Student: Which surface of ThiS, the Methanobacterium thiamine biosynthesis protein, does this antibody Fv cover?
The target: MEMKINIKGQETKDLKINSSSVKDVLQELDINSTEVVVKKDGIIIHEDHILNNEDEITVIKVVFGG
The starting binder: VH: QVQLQESGPGLVKPSETLSLTCTVSGGSVSSDDYSWGWIRQPPGKGLEWIGSILDSGSINYNPSLKSRVTISVDTSKNQFSLKMNSMTAADTAVYYCARGKLVEREDTDTIDRGNLDYWGQGTLVTVSS VL: QSALTQPPSVSGAPGQRVAISCTGSSANIGAGNSVHWYQQLPRTAPKLLIYGNNKRPSGVPDRFSGSQSGTSASLVITGLQPEDEADYFCQSGDSSKNSSVFGTGTKVTVL

Backbone model:
Amino acid sequence: MEMKINIKGQETKDLKINSSSVKDVLQELDINSTEVVVKKDGIIIHEDHILNNEDEITVIKVVFGG
Amino acid sequence: QVQLQESGPGLVKPSETLSLTCTVSGGSVSSDDYSWGWIRQPPGKGLEWIGSILDSGSINYNPSLKSRVTISVDTSKNQFSLKMNSMTAADTAVYYCARGKLVEREDTDTIDRGNLDYWGQGTLVTVSS
Amino acid sequence: QSALTQPPSVSGAPGQRVAISCTGSSANIGAGNSVHWYQQLPRTAPKLLIYGNNKRPSGVPDRFSGSQSGTSASLVITGLQPEDEADYFCQSGDSSKNSSVFGTGTKVTVL
Repeated sequence: MEMKINIKGQETKDLKINSSSVKDVLQELDINSTEVVVKKDGIIIHEDHILNNEDEITVIKVVFGG
Repeated sequence: QVQLQESGPGLVKPSETLSLTCTVSGGSVSSDDYSWGWIRQPPGKGLEWIGSILDSGSINYNPSLKSRVTISVDTSKNQFSLKMNSMTAADTAVYYCARGKLVEREDTDTIDRGNLDYWGQGTLVTVSS
Repeated sequence: QSALTQPPSVSGAPGQRVAISCTGSSANIGAGNSVHWYQQLPRTAPKLLIYGNNKRPSGVPDRFSGSQSGTSASLVITGLQPEDEADYFCQSGDSSKNSSVFGTGTKVTVL
């Protein structure tokens, strides 16, 4: 499937993705799911959430501030 | 207001597994922009962070405890839980559950997950024969 | 994992100012991670006192203030009152381990 993936602080990318869950998409992109959250439509989505063709997601790094 | 309540055994034998549950009321463990965590405090000593789970399902653990700790969520019961294997006397402590609020940081393009704005009352767990 | 270092105790008379240091390293406070502060009254759970280095939750008096510089942070209590006698803990993150760390704790005594 084709998706628009925004990695916060980088330019948006249109990518071909073979996976469907958020967790598996992150793994396909070599992104550690414990270091980020994924937003769709302004809300944080669960790593088991199933993504569809032409979905747009934003990947944001999570830091421990306390 | 959100309230958190720890439940579980107060006494655990050495080498056995601790199981604790935190029940959330006045809010949902599935709520957007929160993390749910466990902290412990040995009697007369300081606070030690055990780990936390984000509403995304992502989990982080204290590296020194990671090999024997599991955190999980049961959304149907509005609860999150702690299992800690291979308990020893050094694990005797008050165990707290807590909620953290995720805060977006515009200066770094990141999300800060660390503050703990609501705490349970704590439950003493003693490890003894 | 190293705790953030705090003095074991500080004391002051009612109405005075006390300051509590929280000393970290380049891996935590010095990496730009926020510092949070908690008050723990005797035999109670900790309560969030300061978050994001210097912000007060609703209901926390303005005589409590926080700051961060370099690898260290500070909590200041002005107009010290008897009910401020408690343990105080700082907290920050470790960027390299995706983990959180508390300070060693400081007992504030009101004379």

Tutor: It covers the last strand and tail, with neighboring strands and loops. All structures and binding effects here are computed, with no experimental test. HC and LC mark the binder's heavy and light chains; unmarked residues are the target's. Numbering runs sequentially along each chain.

Student: What comes of HC aspartate 55 to lysine, HC asparagine 60 to glycine and LC serine 100 to threonine?

Tutor: Predicted affinity rises, making this candidate the incumbent, the design to build on. HC Asp55 only grazes Ile44, whereas lysine rests against it and hydrogen-bonds to its backbone. HC Gly60 gives up contact with Phe64, and LC Thr100 stays peripheral. Their separate contributions are unresolved here.

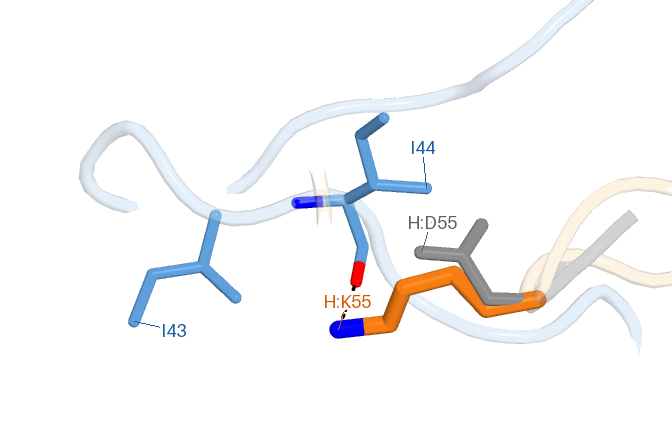
HC aspartate 55 to lysine beside Ile43 and Ile44, with the old side chain gray, the new orange and target residues blue. Each close-up shows one of several predicted models, with close polar atoms joined by dashes; some don't hold up in repeat predictions, and the text doesn't count them.

Student: And HC threonine 110 to lysine?

Tutor: That swap is expected to reduce affinity. Both residues lie against Lys61 and Val63, but lysine brings a positive charge near Lys61, suggesting repulsion.

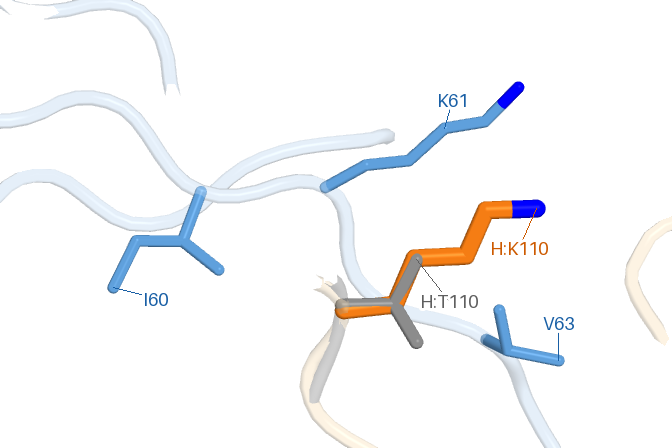
HC threonine 110 to lysine, near Lys61 and Val63.

Student: What about HC lysine 55 to leucine?

Tutor: Predicted affinity falls. Leucine merely brushes His46, losing the packing and hydrogen bond at Ile44. Lysine's reach and donor group probably suit this loop.

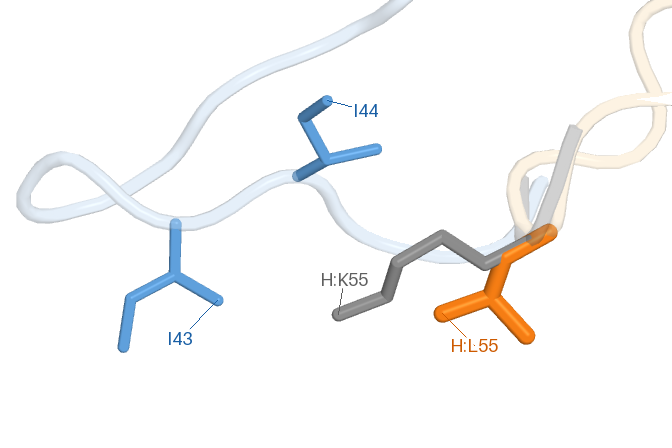
HC lysine 55 to leucine, near Ile43 and Ile44.

Student: Suppose we combine HC serine 56 to alanine, HC isoleucine 111 to glutamate and LC asparagine 33 to leucine?

Tutor: Predicted affinity falls sharply. In the incumbent, HC Ser56 pairs backbones with Glu47, HC Ile111 lies along the last strand, and LC Asn33 skims Phe64. The candidate has no reliable modeled placement, so no single swap can be blamed.

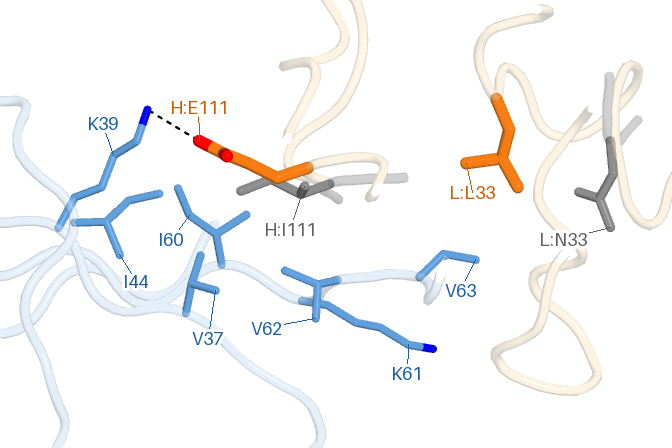
HC isoleucine 111 to glutamate and LC asparagine 33 to leucine, with Lys39, Ile60 and Val63.

Student: How does HC aspartate 32 to tyrosine fare?

Tutor: It is predicted to diminish binding greatly. Aspartate sits against Ile44, where a bulky ring may not fit, though the new complex is too uncertain to confirm that.

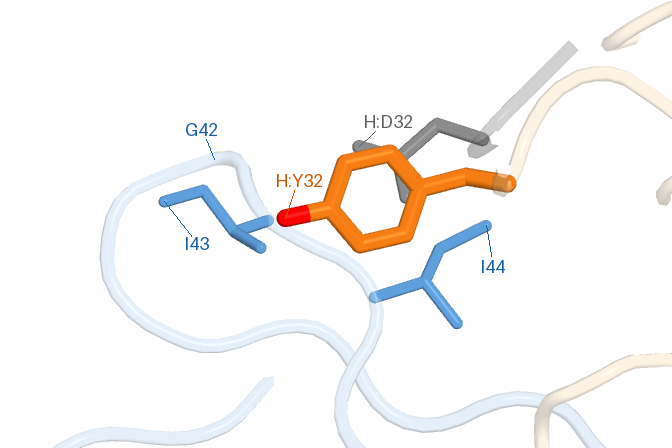
HC aspartate 32 to tyrosine, near Gly42, Ile43 and Ile44.

Student: And LC glycine 93 to isoleucine?

Tutor: This is expected to reduce affinity. Glycine hardly reaches Phe64, while isoleucine presses on Val63 and Gly65. Added contact doesn't explain a loss; perhaps the branched side chain crowds the tail.

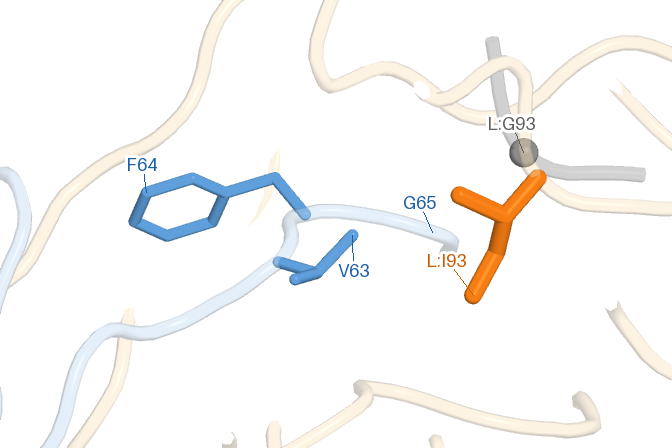
LC glycine 93 to isoleucine, beside Val63, Phe64 and Gly65.

Student: What does LC serine 99 to lysine do?

Tutor: Predicted affinity is essentially unchanged, so the incumbent stays. Either residue makes only glancing contact around Phe64.

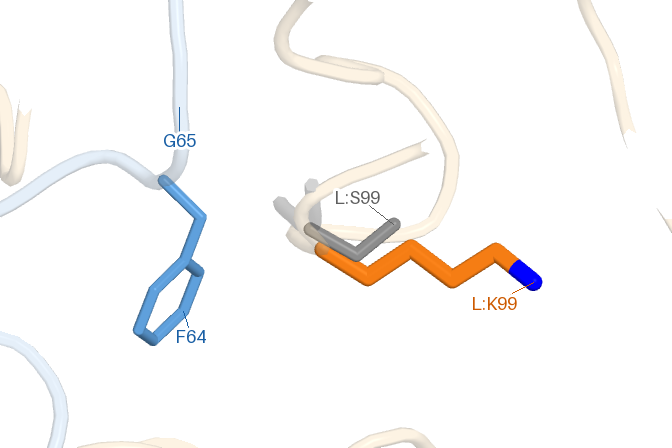
LC serine 99 to lysine, near Phe64 and Gly65.

Student: How about HC serine 52 to phenylalanine, HC aspartate 109 to glycine and LC asparagine 98 to valine?

Tutor: Together they are predicted to diminish binding. HC Phe52, like the serine, finds no steady partner. HC Gly109 loses the packing against Lys8 and Gly9, and LC Val98 trades a hydrogen bond to Phe64's backbone for nonpolar contact. Either loss could matter.

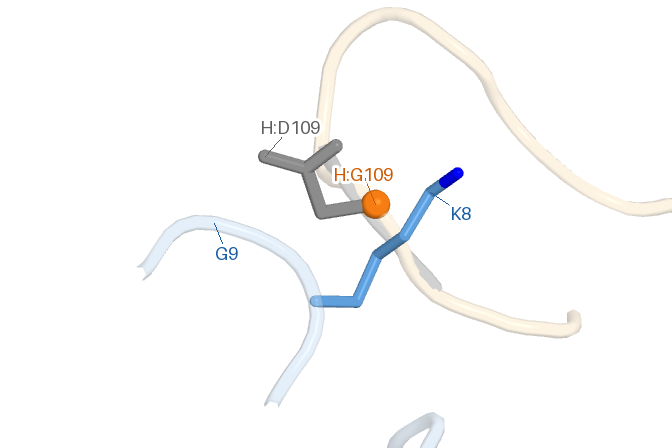
HC aspartate 109 to glycine, beside Lys8 and Gly9.

Student: And HC serine 58 to lysine?

Tutor: Predicted affinity falls. Lysine keeps serine's hydrogen bond to the Thr34 backbone and adds packing against Thr34 and Glu35, but HC Asp32 loses its hold on Ile44. The extra bulk may shift the binder.

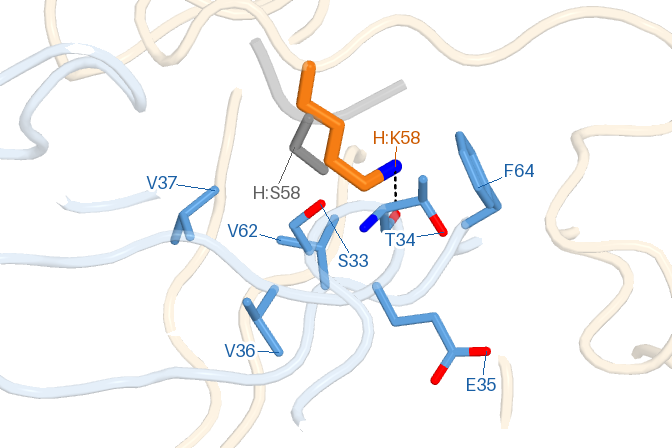
HC serine 58 to lysine, near Thr34 and Glu35.

Student: What about HC serine 58 to alanine?

Tutor: It is expected to enhance affinity greatly, and becomes the incumbent. Alanine gives up that hydrogen bond and touches the target only lightly, yet HC Ser52 and HC Leu54 now meet Phe64, and HC Ile59 meets Thr34. A small nonpolar residue apparently lets its neighbors settle closer.

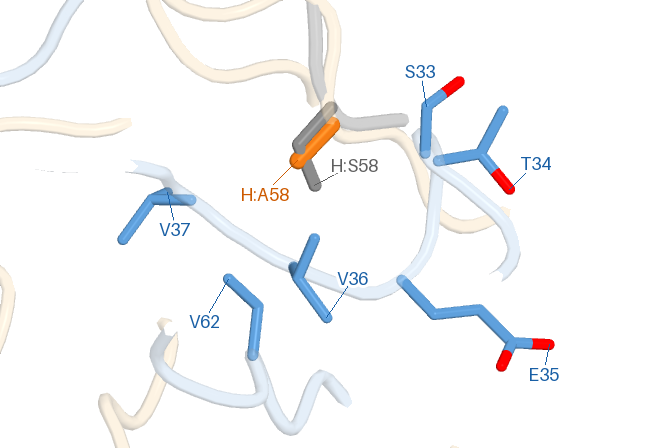
HC serine 58 to alanine, near Thr34, Val36 and Val62.

Student: What happens with HC isoleucine 111 to glutamate alone?

Tutor: Predicted affinity falls. Glutamate preserves the Ile60 contact and backbone bonds to Lys61 and Val63. It forms a salt bridge with Lys39, but HC Glu104 loses its own, and HC Trp49 leaves Phe64. Exchanging bridges probably cannot repay placing a charge in nonpolar surroundings.

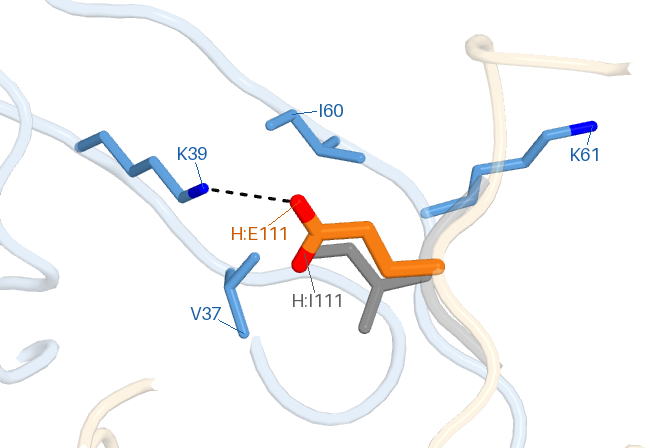
HC isoleucine 111 to glutamate, near Val37, Lys39 and Ile60.

Student: And HC isoleucine 111 to asparagine?

Tutor: A large fall in affinity is predicted. The Ile60 packing and backbone pairing both vanish, and HC Asp109 leaves Lys8 and Gly9. A short polar side chain seems unable to anchor this loop.

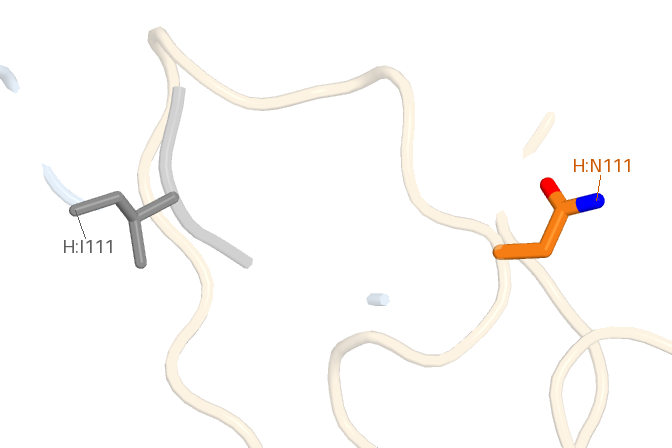
HC isoleucine 111 to asparagine, with the old binder overlaid on the new pose.

Student: How does HC arginine 113 to glutamate do?

Tutor: It is predicted to boost binding and joins the incumbent. Glutamate retains arginine's Phe64 contact and backbone bond with Val63, and extends the pairing to Gly65 and Gly66. HC Asp112 and LC Ser34 also engage Gly66, although some other LC contacts go. Its new bonds use the backbone, so the side chain presumably helps indirectly.

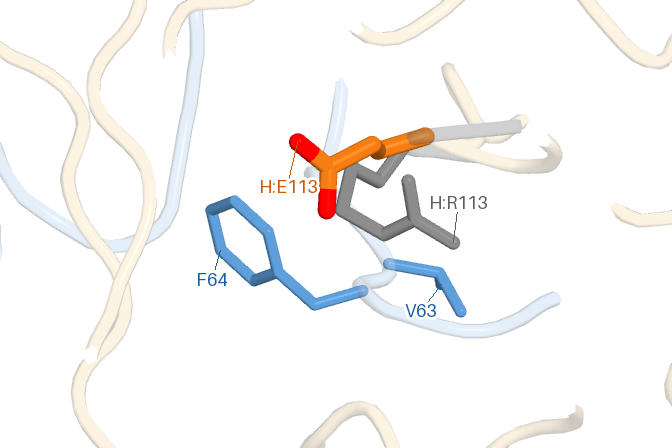
HC arginine 113 to glutamate, beside Val63 and Phe64.

Student: And LC glycine 93 to alanine?

Tutor: Predicted affinity holds about level, and glycine stays. Alanine keeps the backbone bond with Gly65 and adds packing there. A methyl group seems tolerable without being useful.

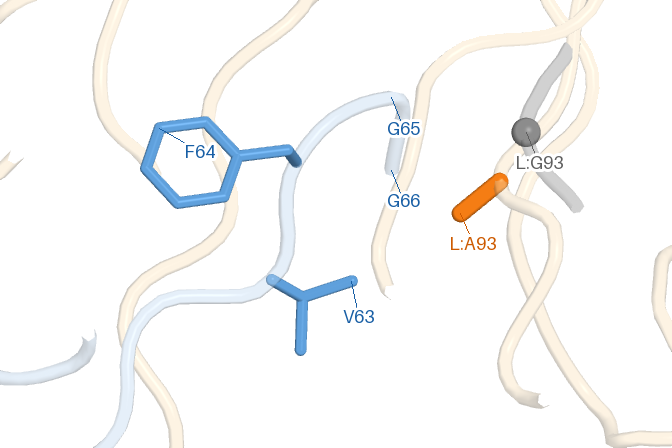
LC glycine 93 to alanine, near Gly65 and Gly66.

Student: What of HC alanine 58 to proline, HC isoleucine 111 to phenylalanine and LC asparagine 98 to glutamate?

Tutor: This candidate is expected to reduce affinity substantially. HC Pro58 presses on Thr34 and Val62, and HC Phe111 additionally reaches Ile44 and Val62, but HC Leu54 loses Val62 and Phe64. LC Glu98 forfeits hydrogen bonds to those residues' backbones and approaches the similarly charged Glu35. Crowding and repulsion are both plausible.

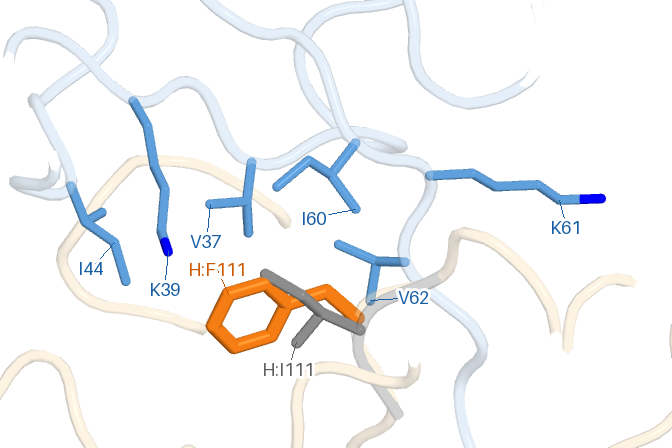
HC isoleucine 111 to phenylalanine, among Val37, Ile44, Ile60 and Val62.

Student: And HC aspartate 32 to methionine, HC isoleucine 111 to proline and LC glycine 93 to leucine?

Tutor: Predicted affinity falls steeply, and no trustworthy arrangement emerges. The original residues engage Ile44, the last strand and Gly65, respectively. Proline lacks the backbone hydrogen used in strand pairing, but any of these swaps could contribute.

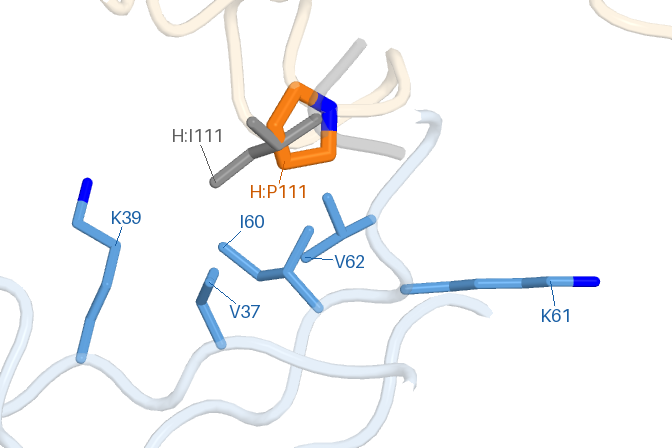
HC isoleucine 111 to proline, near Val37, Ile60 and Lys61.

Student: Which design comes out best?

Tutor: The one carrying HC Lys55, HC Ala58, HC Gly60, HC Glu113 and LC Thr100. Its interface is confidently modeled, and its predicted affinity is far above the start's.
Its sequence: VH: QVQLQESGPGLVKPSETLSLTCTVSGGSVSSDDYSWGWIRQPPGKGLEWIGSILKSGAIGYNPSLKSRVTISVDTSKNQFSLKMNSMTAADTAVYYCARGKLVEREDTDTIDEGNLDYWGQGTLVTVSS VL: QSALTQPPSVSGAPGQRVAISCTGSSANIGAGNSVHWYQQLPRTAPKLLIYGNNKRPSGVPDRFSGSQSGTSASLVITGLQPEDEADYFCQSGDSSKNSTVFGTGTKVTVL

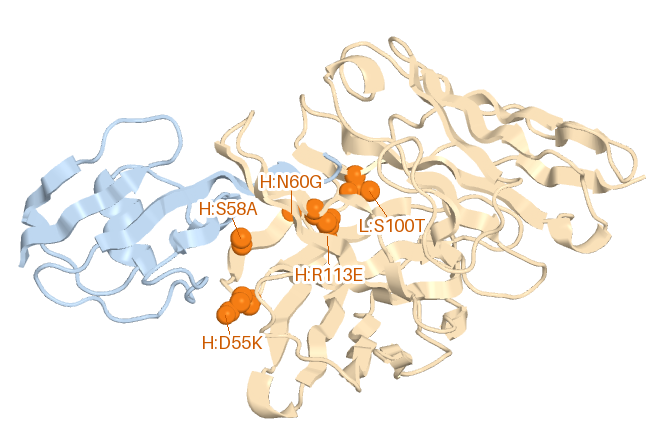
The whole final complex, with the target pale blue, the binder pale orange and side chains changed from the start as orange spheres.

Student: So what does this target want from a binder?

Tutor: The predictions favor backbone pairing along the stretch from Lys61 to Gly66, through HC Ile111, HC Glu113, LC Gly93 and LC Ser34. They favor an aliphatic side chain at HC 111 against Val37 and Ile60, glutamate over arginine at HC 113, and a small nonpolar residue at HC 58, with HC Trp49, HC Ser52 and HC Leu54 around Phe64. At the edges, compact HC Asp32 and long, hydrogen-donating HC Lys55 hold Ile44, while acidic HC Glu104 and HC Glu106 meet Lys39 and Lys8.

They disfavor positive charge beside Lys61, polar replacements at HC 111, leucine at HC 55, and bulk at HC 32, HC 58 or LC 93, even where that bulk adds contact.